Student: The target is an archaeal Hsp20/alpha crystallin family protein from Halobacteria, possibly just one domain of it: MPSTAPQTFSLPTRVVHEPEADRFSVVVETRGATLEDITVAVGSQTIRLEVDGLMQHVDEFVPPSPERSFGDDRQAHYHNGILTISVETVPRRD

The starting binder is a nanobody: EVQLVESGGGLVQPGGSLRLSCTTSTSGGTIVMQGWYRQAPGKQRELVASIDTGGLTVYADSMKGRFTISRDNARNTVFLEMNNLTTEDTAVYYCNAKLLYPSGKYEIYWGQGTQVTVSS

A model of the two together, with the target as the first chain:
Amino acid sequence: MPSTAPQTFSLPTRVVHEPEADRFSVVVETRGATLEDITVAVGSQTIRLEVDGLMQHVDEFVPPSPERSFGDDRQAHYHNGILTISVETVPRRD
Amino acid sequence: EVQLVESGGGLVQPGGSLRLSCTTSTSGGTIVMQGWYRQAPGKQRELVASIDTGGLTVYADSMKGRFTISRDNARNTVFLEMNNLTTEDTAVYYCNAKLLYPSGKYEIYWGQGTQVTVSS
């Protein structure tokens, strides 16, 4: 069904791209949302960030170029309300 | 019905290691994330680590590479390898699972907890 779902509160996010290290990072301020209410889904062409609750918010992040995809080295760390998602970027296959 | 079965807790000496496991069974919904939290007496429950079905791991920074989360995708089983344990790691460890239902809603389910005690 379409995007008629309730609007979510937007968490502050920041993208950091490190092309020399082949890393793509999303830094998320979780603020009042508990970490367990945040869903992160990493695929080869998207990083989706959803906040569960009364209002749903979905942010999508794509690789830095059409010739790159997100690789399998996928890590995140959580500290003092900051969730940092870090994924490798690799040459796109097919 | 969703059922989470934890195992692997126990008593260990400082510097020791433990491996926790948790199997989630469900008759509905799709598991999208599984994780481990802990709660020490008098403290709030805190994240230890989580892992989604795409292999993204999330660690609380305080775990600093001592703990490793992993998942057996075929069996919906999540593991926590805990190394170089100290008395500060003594807590009840809970697994959880987040499921996505066809309605678009997420639901979080918790296990009953397994005690980890680090003591001489």

Where do the two meet?

Tutor: Mainly along two stretches of the target: Leu35 to Val42, which runs from a helix into a strand, and the strand from Arg74 to His79. Numbering is sequential along each chain, with no antibody scheme. Every structure and binding change here is a computed prediction, not a measurement.

The binder's CDR2 lies along the second stretch, with Thr57 and Tyr59 making backbone-to-backbone hydrogen bonds, as neighboring strands do in a sheet. From CDR3, Lys98 and Tyr106 reach the area around target Thr39 and Asp52. Each trial makes one or more swaps in the binder and is compared with the incumbent, the best design so far.

Student: What does Y59N do?

Tutor: It is computed to be favorable, and the new incumbent carries it. Asn59 keeps the backbone hydrogen bonds that Tyr59 makes with target Ala76 and Tyr78, so that pairing needs no aromatic ring. Elsewhere, binder Met33 now rests against target Thr39, and binder Asp61 gains a hydrogen bond to target His77. The smaller side chain may let its neighbors settle more closely.

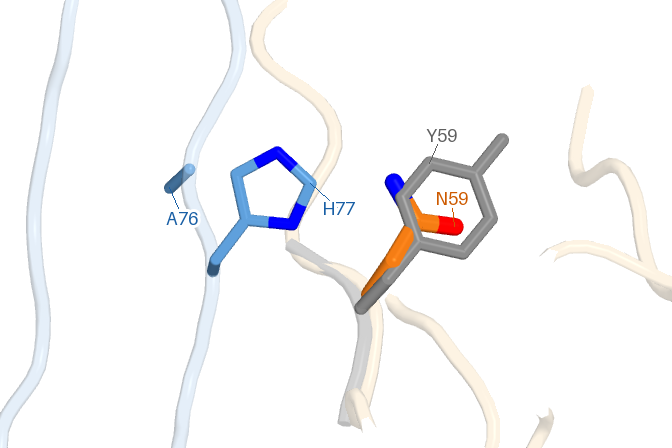
Y59N beside target Ala76 and His77, with the old side chain in gray, the new one in orange and target residues in blue. These views use one predicted model apiece and draw its polar contacts as dashes; a bond that most other predictions lack is treated as absent in the text.

Student: And V32T, in CDR1?

Tutor: That swap is computed to be unfavorable. Val32 only grazes target Thr39, and Thr32 has no lasting contact with the target. Replacing a methyl with a hydroxyl may weaken a small nonpolar patch, though so faint a contact explains little.

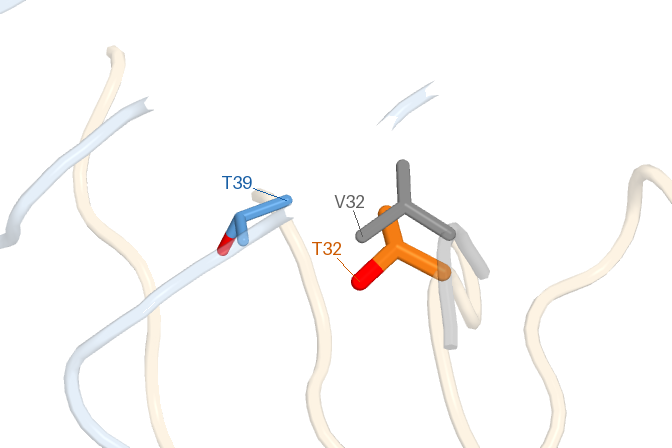
V32T beside target Thr39.

Student: How does T57Y fare?

Tutor: It comes out unfavorable in the computation. In the incumbent, the backbone of Thr57 hydrogen-bonds to that of target Arg74 and Ala76. With tyrosine, the binder cannot be placed reliably. Tyrosine could make the same backbone bonds, so the old contacts don't reveal the cause.

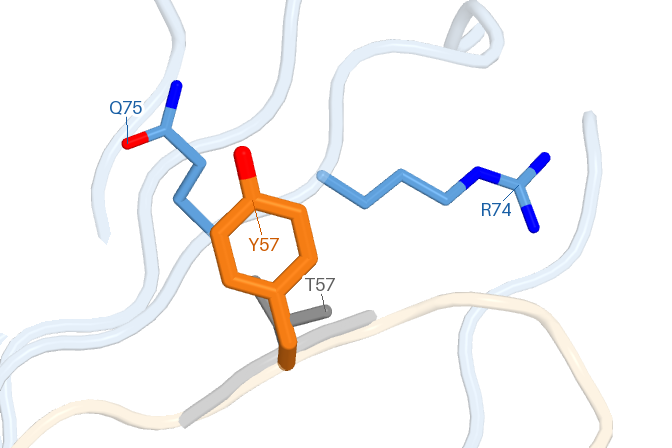
T57Y near target Arg74 and Gln75.

Student: What about D52S together with K98Y?

Tutor: The pair is computed to be strongly unfavorable, and no dependable binding arrangement emerges. Binder Asp52 merely brushes target Val40, Ala41 and Val42. Lys98 does far more: it hydrogen-bonds to target Thr39 and the backbone of Glu36 and Ile38, and forms a salt bridge with the target's own Asp52. Losing lysine is the likelier cause, but this trial cannot separate the two.

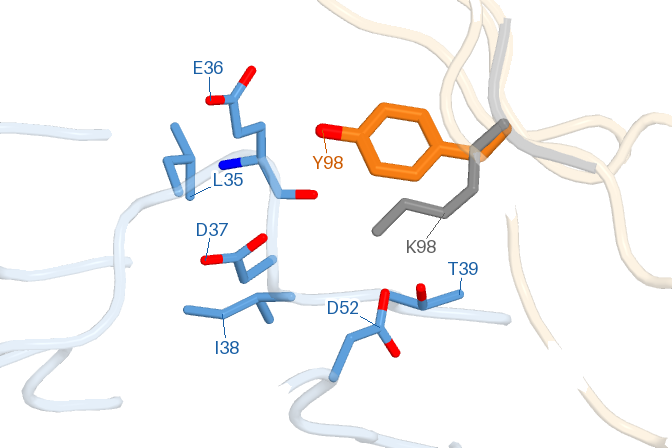
K98Y overlaid on the incumbent's pose, with target Leu35 through Thr39 and Asp52.

Student: Suppose we combine G54R and N59D.

Tutor: The computed effect is unfavorable, and the binder's placement becomes uncertain. In the incumbent, Gly54 makes a backbone hydrogen bond to target Arg74, while Asn59 pairs with target Ala76 and Tyr78. Adding a side chain at 54 could crowd that spot, or a charge at 59 could be unwelcome. Either might be responsible.

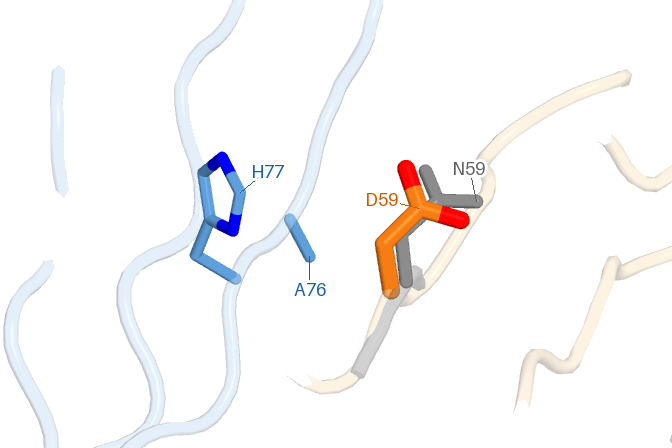
N59D beside target Ala76 and His77.

Student: And N59Q alone?

Tutor: It is computed to be about neutral, so Asn59 stays. Gln59 makes the same backbone bonds to target Ala76 and Tyr78. Lengthening an uncharged amide by one carbon seems to matter little when the main chain does the bonding.

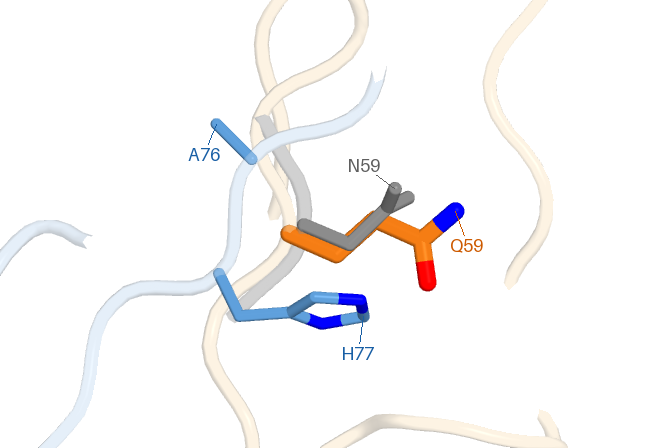
N59Q beside target Ala76 and His77.

Student: What happens with N59S plus Y106A?

Tutor: Together they are computed to be very unfavorable, leaving no trustworthy model of the complex. Tyr106 lies against target Thr39, Glu50 and Asp52 and hydrogen-bonds to Glu50. Alanine has neither the ring nor the hydroxyl for that job, whereas serine could in principle keep the backbone pairing at 59. That points toward Y106A without isolating it.

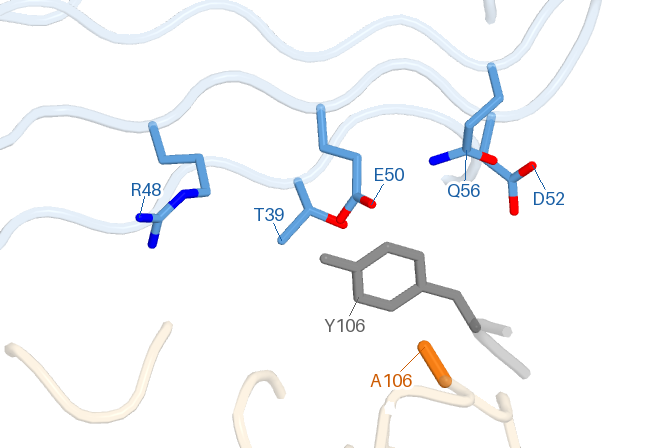
Y106A with target Thr39, Arg48, Glu50, Asp52 and Gln56.

Student: How about L56D with Y106R?

Tutor: This combination is computed to be unfavorable by a wide margin, with no reliable position for the binder. Leu56 nestles among target Val40, Val42, Arg74, Gln75, Ala76 and Ile85, a largely nonpolar spot where burying aspartate should be costly. Arginine at 106 might seem to suit target Glu50 and Asp52, but it gives up the tyrosine ring. The two effects cannot be untangled.

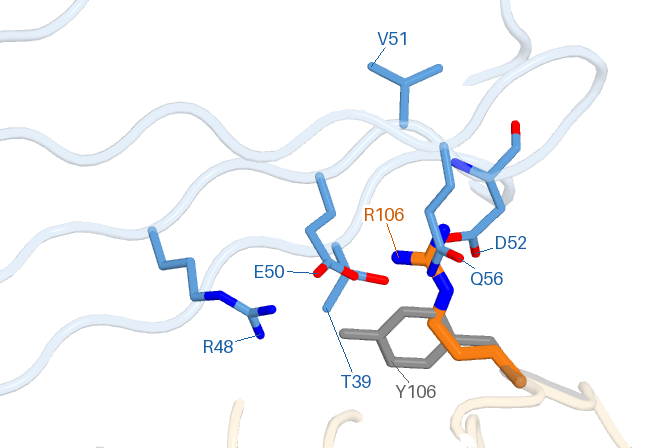
Y106R overlaid on the incumbent's pose, with target Thr39, Arg48, Glu50, Val51, Asp52 and Gln56.

Student: What does K98Y do by itself?

Tutor: Alone, it is computed to be strongly unfavorable, and the complex is again unresolved. So this swap is enough to account for the earlier result with D52S. Lysine's flexible, positively charged tip can serve target Thr39, Asp52 and the backbone of Glu36 and Ile38 at once, which a rigid, neutral ring presumably cannot.

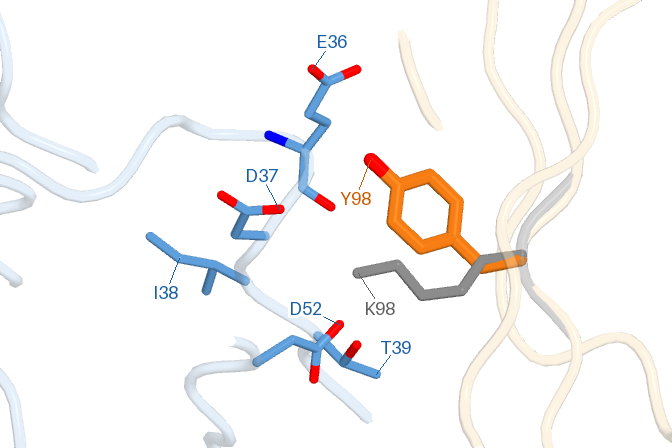
K98Y overlaid on the incumbent's pose, with target Glu36 through Thr39 and Asp52.

Student: And D52M in the binder?

Tutor: It is computed to be strongly favorable and joins Y59N in the incumbent. Where aspartate hardly reaches the target, Met52 packs against its Val40. Binder Thr53 now leans on target Ala41 and makes a backbone-to-backbone hydrogen bond with Val42, and binder Val32 takes over from Met33 against target Thr39. Replacing a charge with a flexible, nonpolar chain probably lets CDR2 close onto this hydrophobic strand.

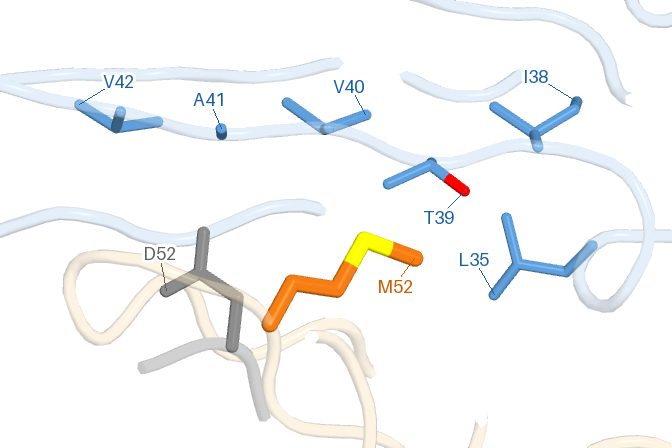
Binder swap D52M with target Leu35 and Ile38 through Val42.

Student: What is the effect of T53A?

Tutor: Unfavorable, as computed. Ala53 only skims target Val40, losing threonine's contact with Ala41 and its backbone bond to Val42. Binder Tyr106 also slips off target Thr39, although binder Tyr37 gains contact with target Glu36. The side chain apparently helps hold the backbone in place.

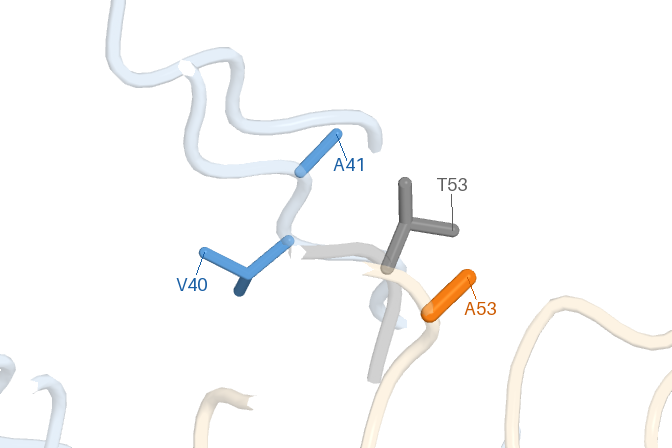
T53A beside target Val40 and Ala41.

Student: And T53V, which keeps threonine's shape?

Tutor: That too is computed to be unfavorable. Val53 makes only glancing contact with target Val40, Ala41 and Val42, the backbone bond is gone, and binder Tyr106 and Tyr37 change as they do with alanine. Size and branching seem insufficient.

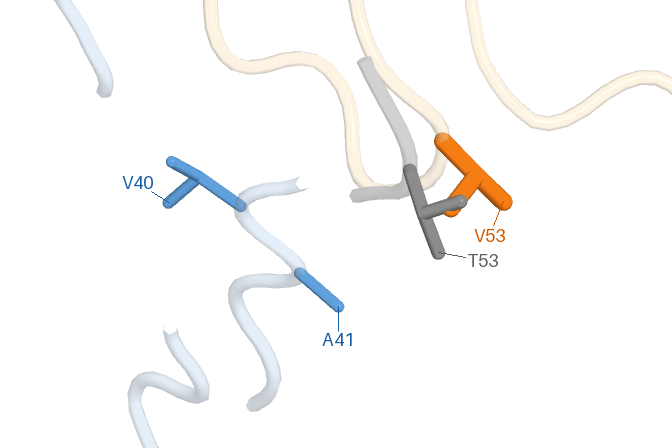
T53V beside target Val40 and Ala41.

Student: What about T53S?

Tutor: The computation puts it about level with the incumbent, which keeps Thr53. Ser53 preserves both the packing on target Ala41 and the backbone bond to Val42. Serine and threonine share a hydroxyl that alanine and valine lack, so that group probably matters, perhaps by steadying the loop.

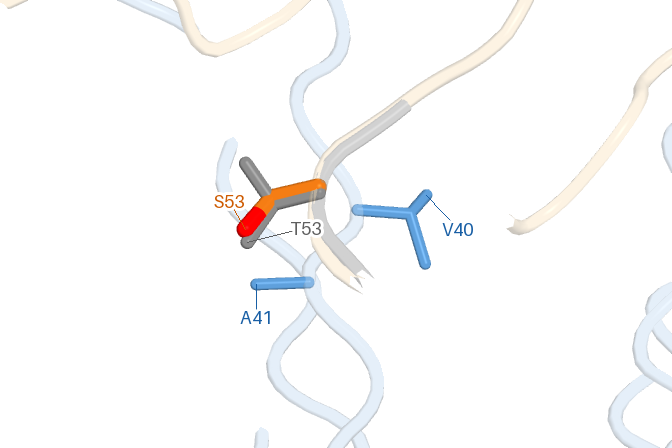
T53S beside target Val40 and Ala41.

Student: How do V32Y and K98N do together?

Tutor: They are computed to be heavily unfavorable, and the binder finds no convincing placement. Asparagine is too short and lacks the charge to reproduce the Lys98 network, including the salt bridge to target Asp52. Tyrosine may also be too large where Val32 meets target Thr39, so neither can be blamed alone.

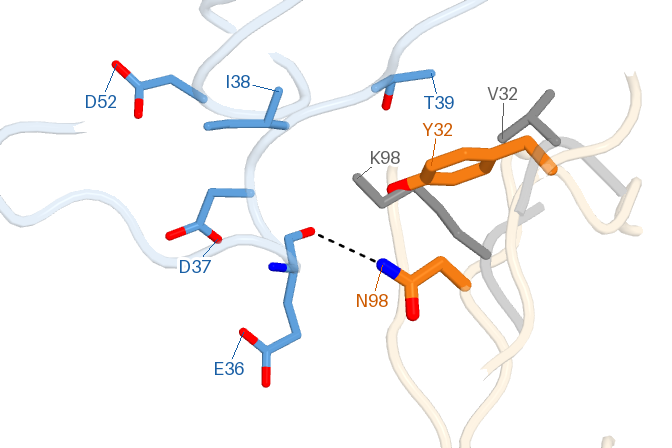
K98N and V32Y with target Glu36 through Thr39 and Asp52.

Student: And N96S, in CDR3?

Tutor: It is computed to make essentially no difference and is not kept. Neither side chain has a persistent contact with the target. Binder Leu47 loses its packing on target Tyr78, at no evident cost.

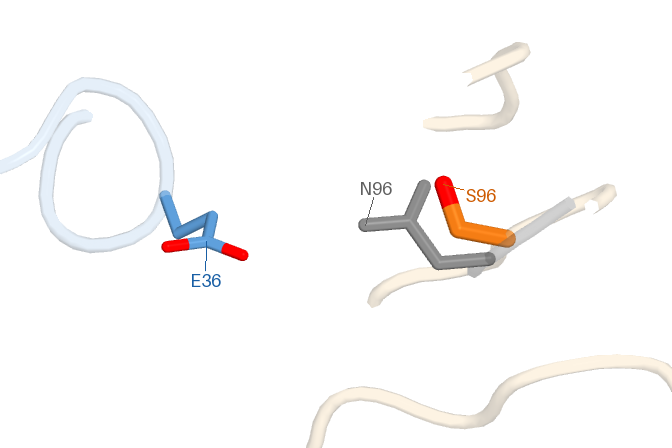
N96S near target Glu36.

Student: What comes of G54E with N59D?

Tutor: A large unfavorable change is computed. Asp59 keeps the backbone pairing with target Ala76 and Tyr78. Glu54 touches target Ala41 but lacks glycine's bond to Arg74. Binder Thr53 loses its hold on target Ala41 and Val42, and binder Val32 leaves target Thr39. New contacts from binder Tyr37 to target Glu36 and binder Val58 to target Leu83 don't compensate. A side chain at 54 may distort the loop, but both trials at that position also include N59D.

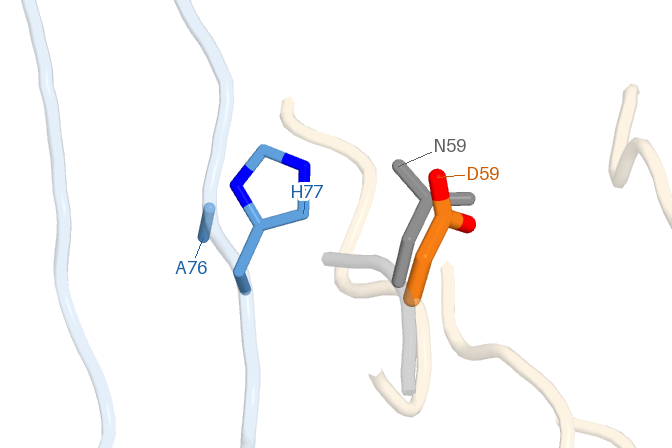
N59D beside target Ala76 and His77.

Student: What about T57L with I108T?

Tutor: This pair is computed to be favorable, and both swaps enter the incumbent. Leu57 keeps the backbone bonds to target Arg74 and Ala76. Thr108 gives up isoleucine's packing on target Glu36, while binder Tyr37 comes into contact with that glutamate. This exchange doesn't clearly explain the gain, and neither swap can be credited alone.

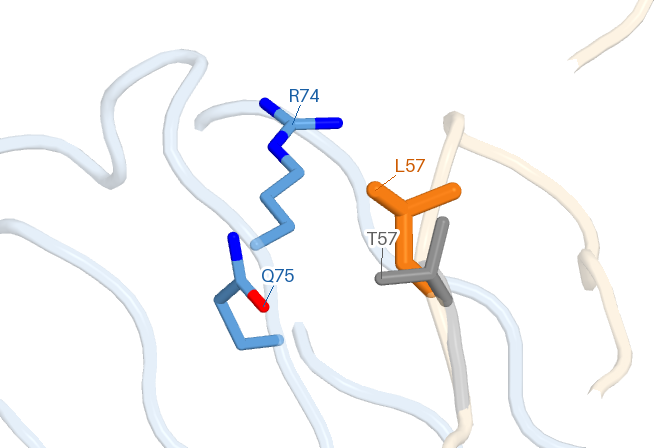
T57L near target Arg74 and Gln75.

Student: And L56I with N59D?

Tutor: The computed result is strongly unfavorable, with no credible arrangement of the complex. Isoleucine is just as nonpolar as leucine but branches closer to the backbone, so it may fit poorly among target Val40, Val42, Arg74, Gln75 and Ala76. However, N59D is unfavorable in every pairing tried and could itself be the cause.

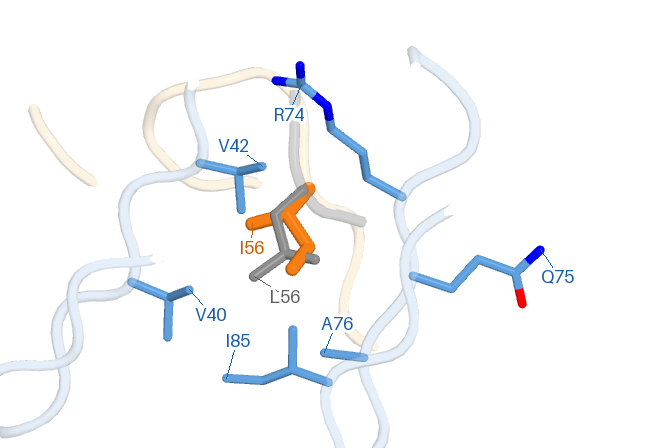
L56I with target Val40, Val42, Arg74, Gln75, Ala76 and Ile85.

Student: How does M52F with L57F compare?

Tutor: It is computed to be unfavorable. Phe52 touches target Thr39 as well as Val40, and Phe57 keeps the backbone bonds to target Arg74 and Ala76. Yet binder Val32 loses its packing on target Thr39, and binder Thr53 on target Ala41. A rigid ring at 52 may push its neighbors away, though Phe57 could contribute.

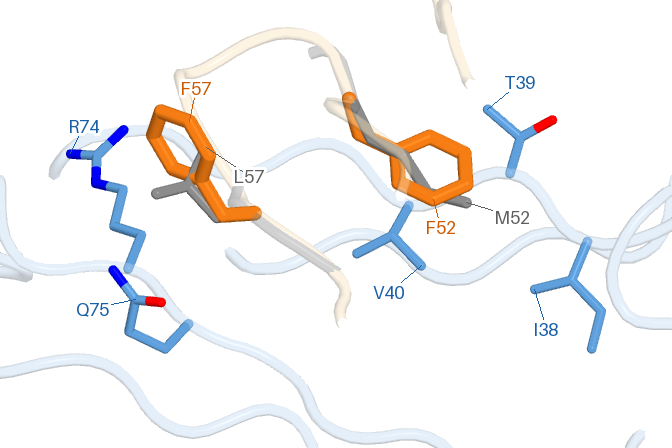
L57F and M52F with target Ile38, Thr39, Val40, Arg74 and Gln75.

Student: So which design is best overall?

Tutor: The one carrying Y59N, D52M, T57L and I108T, which is computed to be far more favorable than the start and has a confidently modelled interface: EVQLVESGGGLVQPGGSLRLSCTTSTSGGTIVMQGWYRQAPGKQRELVASIMTGGLLVNADSMKGRFTISRDNARNTVFLEMNNLTTEDTAVYYCNAKLLYPSGKYETYWGQGTQVTVSS

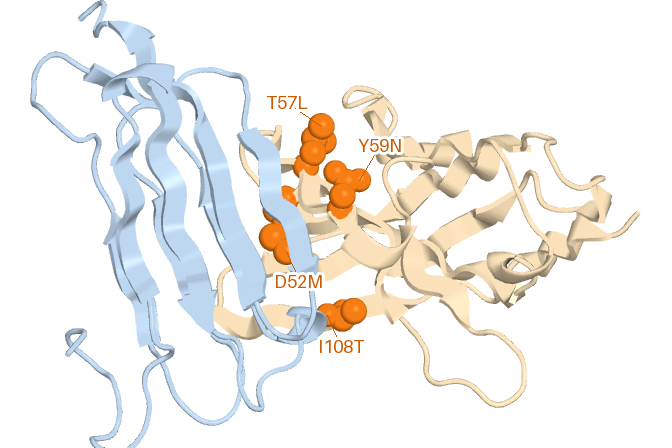
The whole final complex, with the target in pale blue, the binder in pale orange and side chains that differ from the start as orange spheres.

Student: What does this target want from a binder?

Tutor: The predictions favor a CDR2 that bonds to two target strands through its backbone: binder position 53 with target Val42, and positions 54, 57, 59 and 61 with target Arg74, Ala76 and Tyr78. They favor flexible, nonpolar methionine at binder 52 against target Val40, a small hydroxyl side chain at 53, and an uncharged amide at 59. Gly54 and Leu56 are best kept, though they are only ever changed alongside other swaps. Leu57 and Thr108 are supported as a pair.

In CDR3, the predictions favor Lys98 for the polar cluster at target Glu36, Ile38, Thr39 and Asp52, and, less certainly, Tyr106 against target Glu50. Binder Val32 adds packing on target Thr39. The framework completes the interface, with Tyr37, Arg45 and Trp110 around target Glu36, and Leu47 on target Leu35 and Tyr78.

The clearest things to avoid in the binder are losing lysine at 98, aspartate at 52, alanine or valine at 53, threonine at 32 and tyrosine at 57. Charges at 54, 56 or 59, and phenylalanine at 52 or 57, also look risky, on the weaker evidence of paired swaps.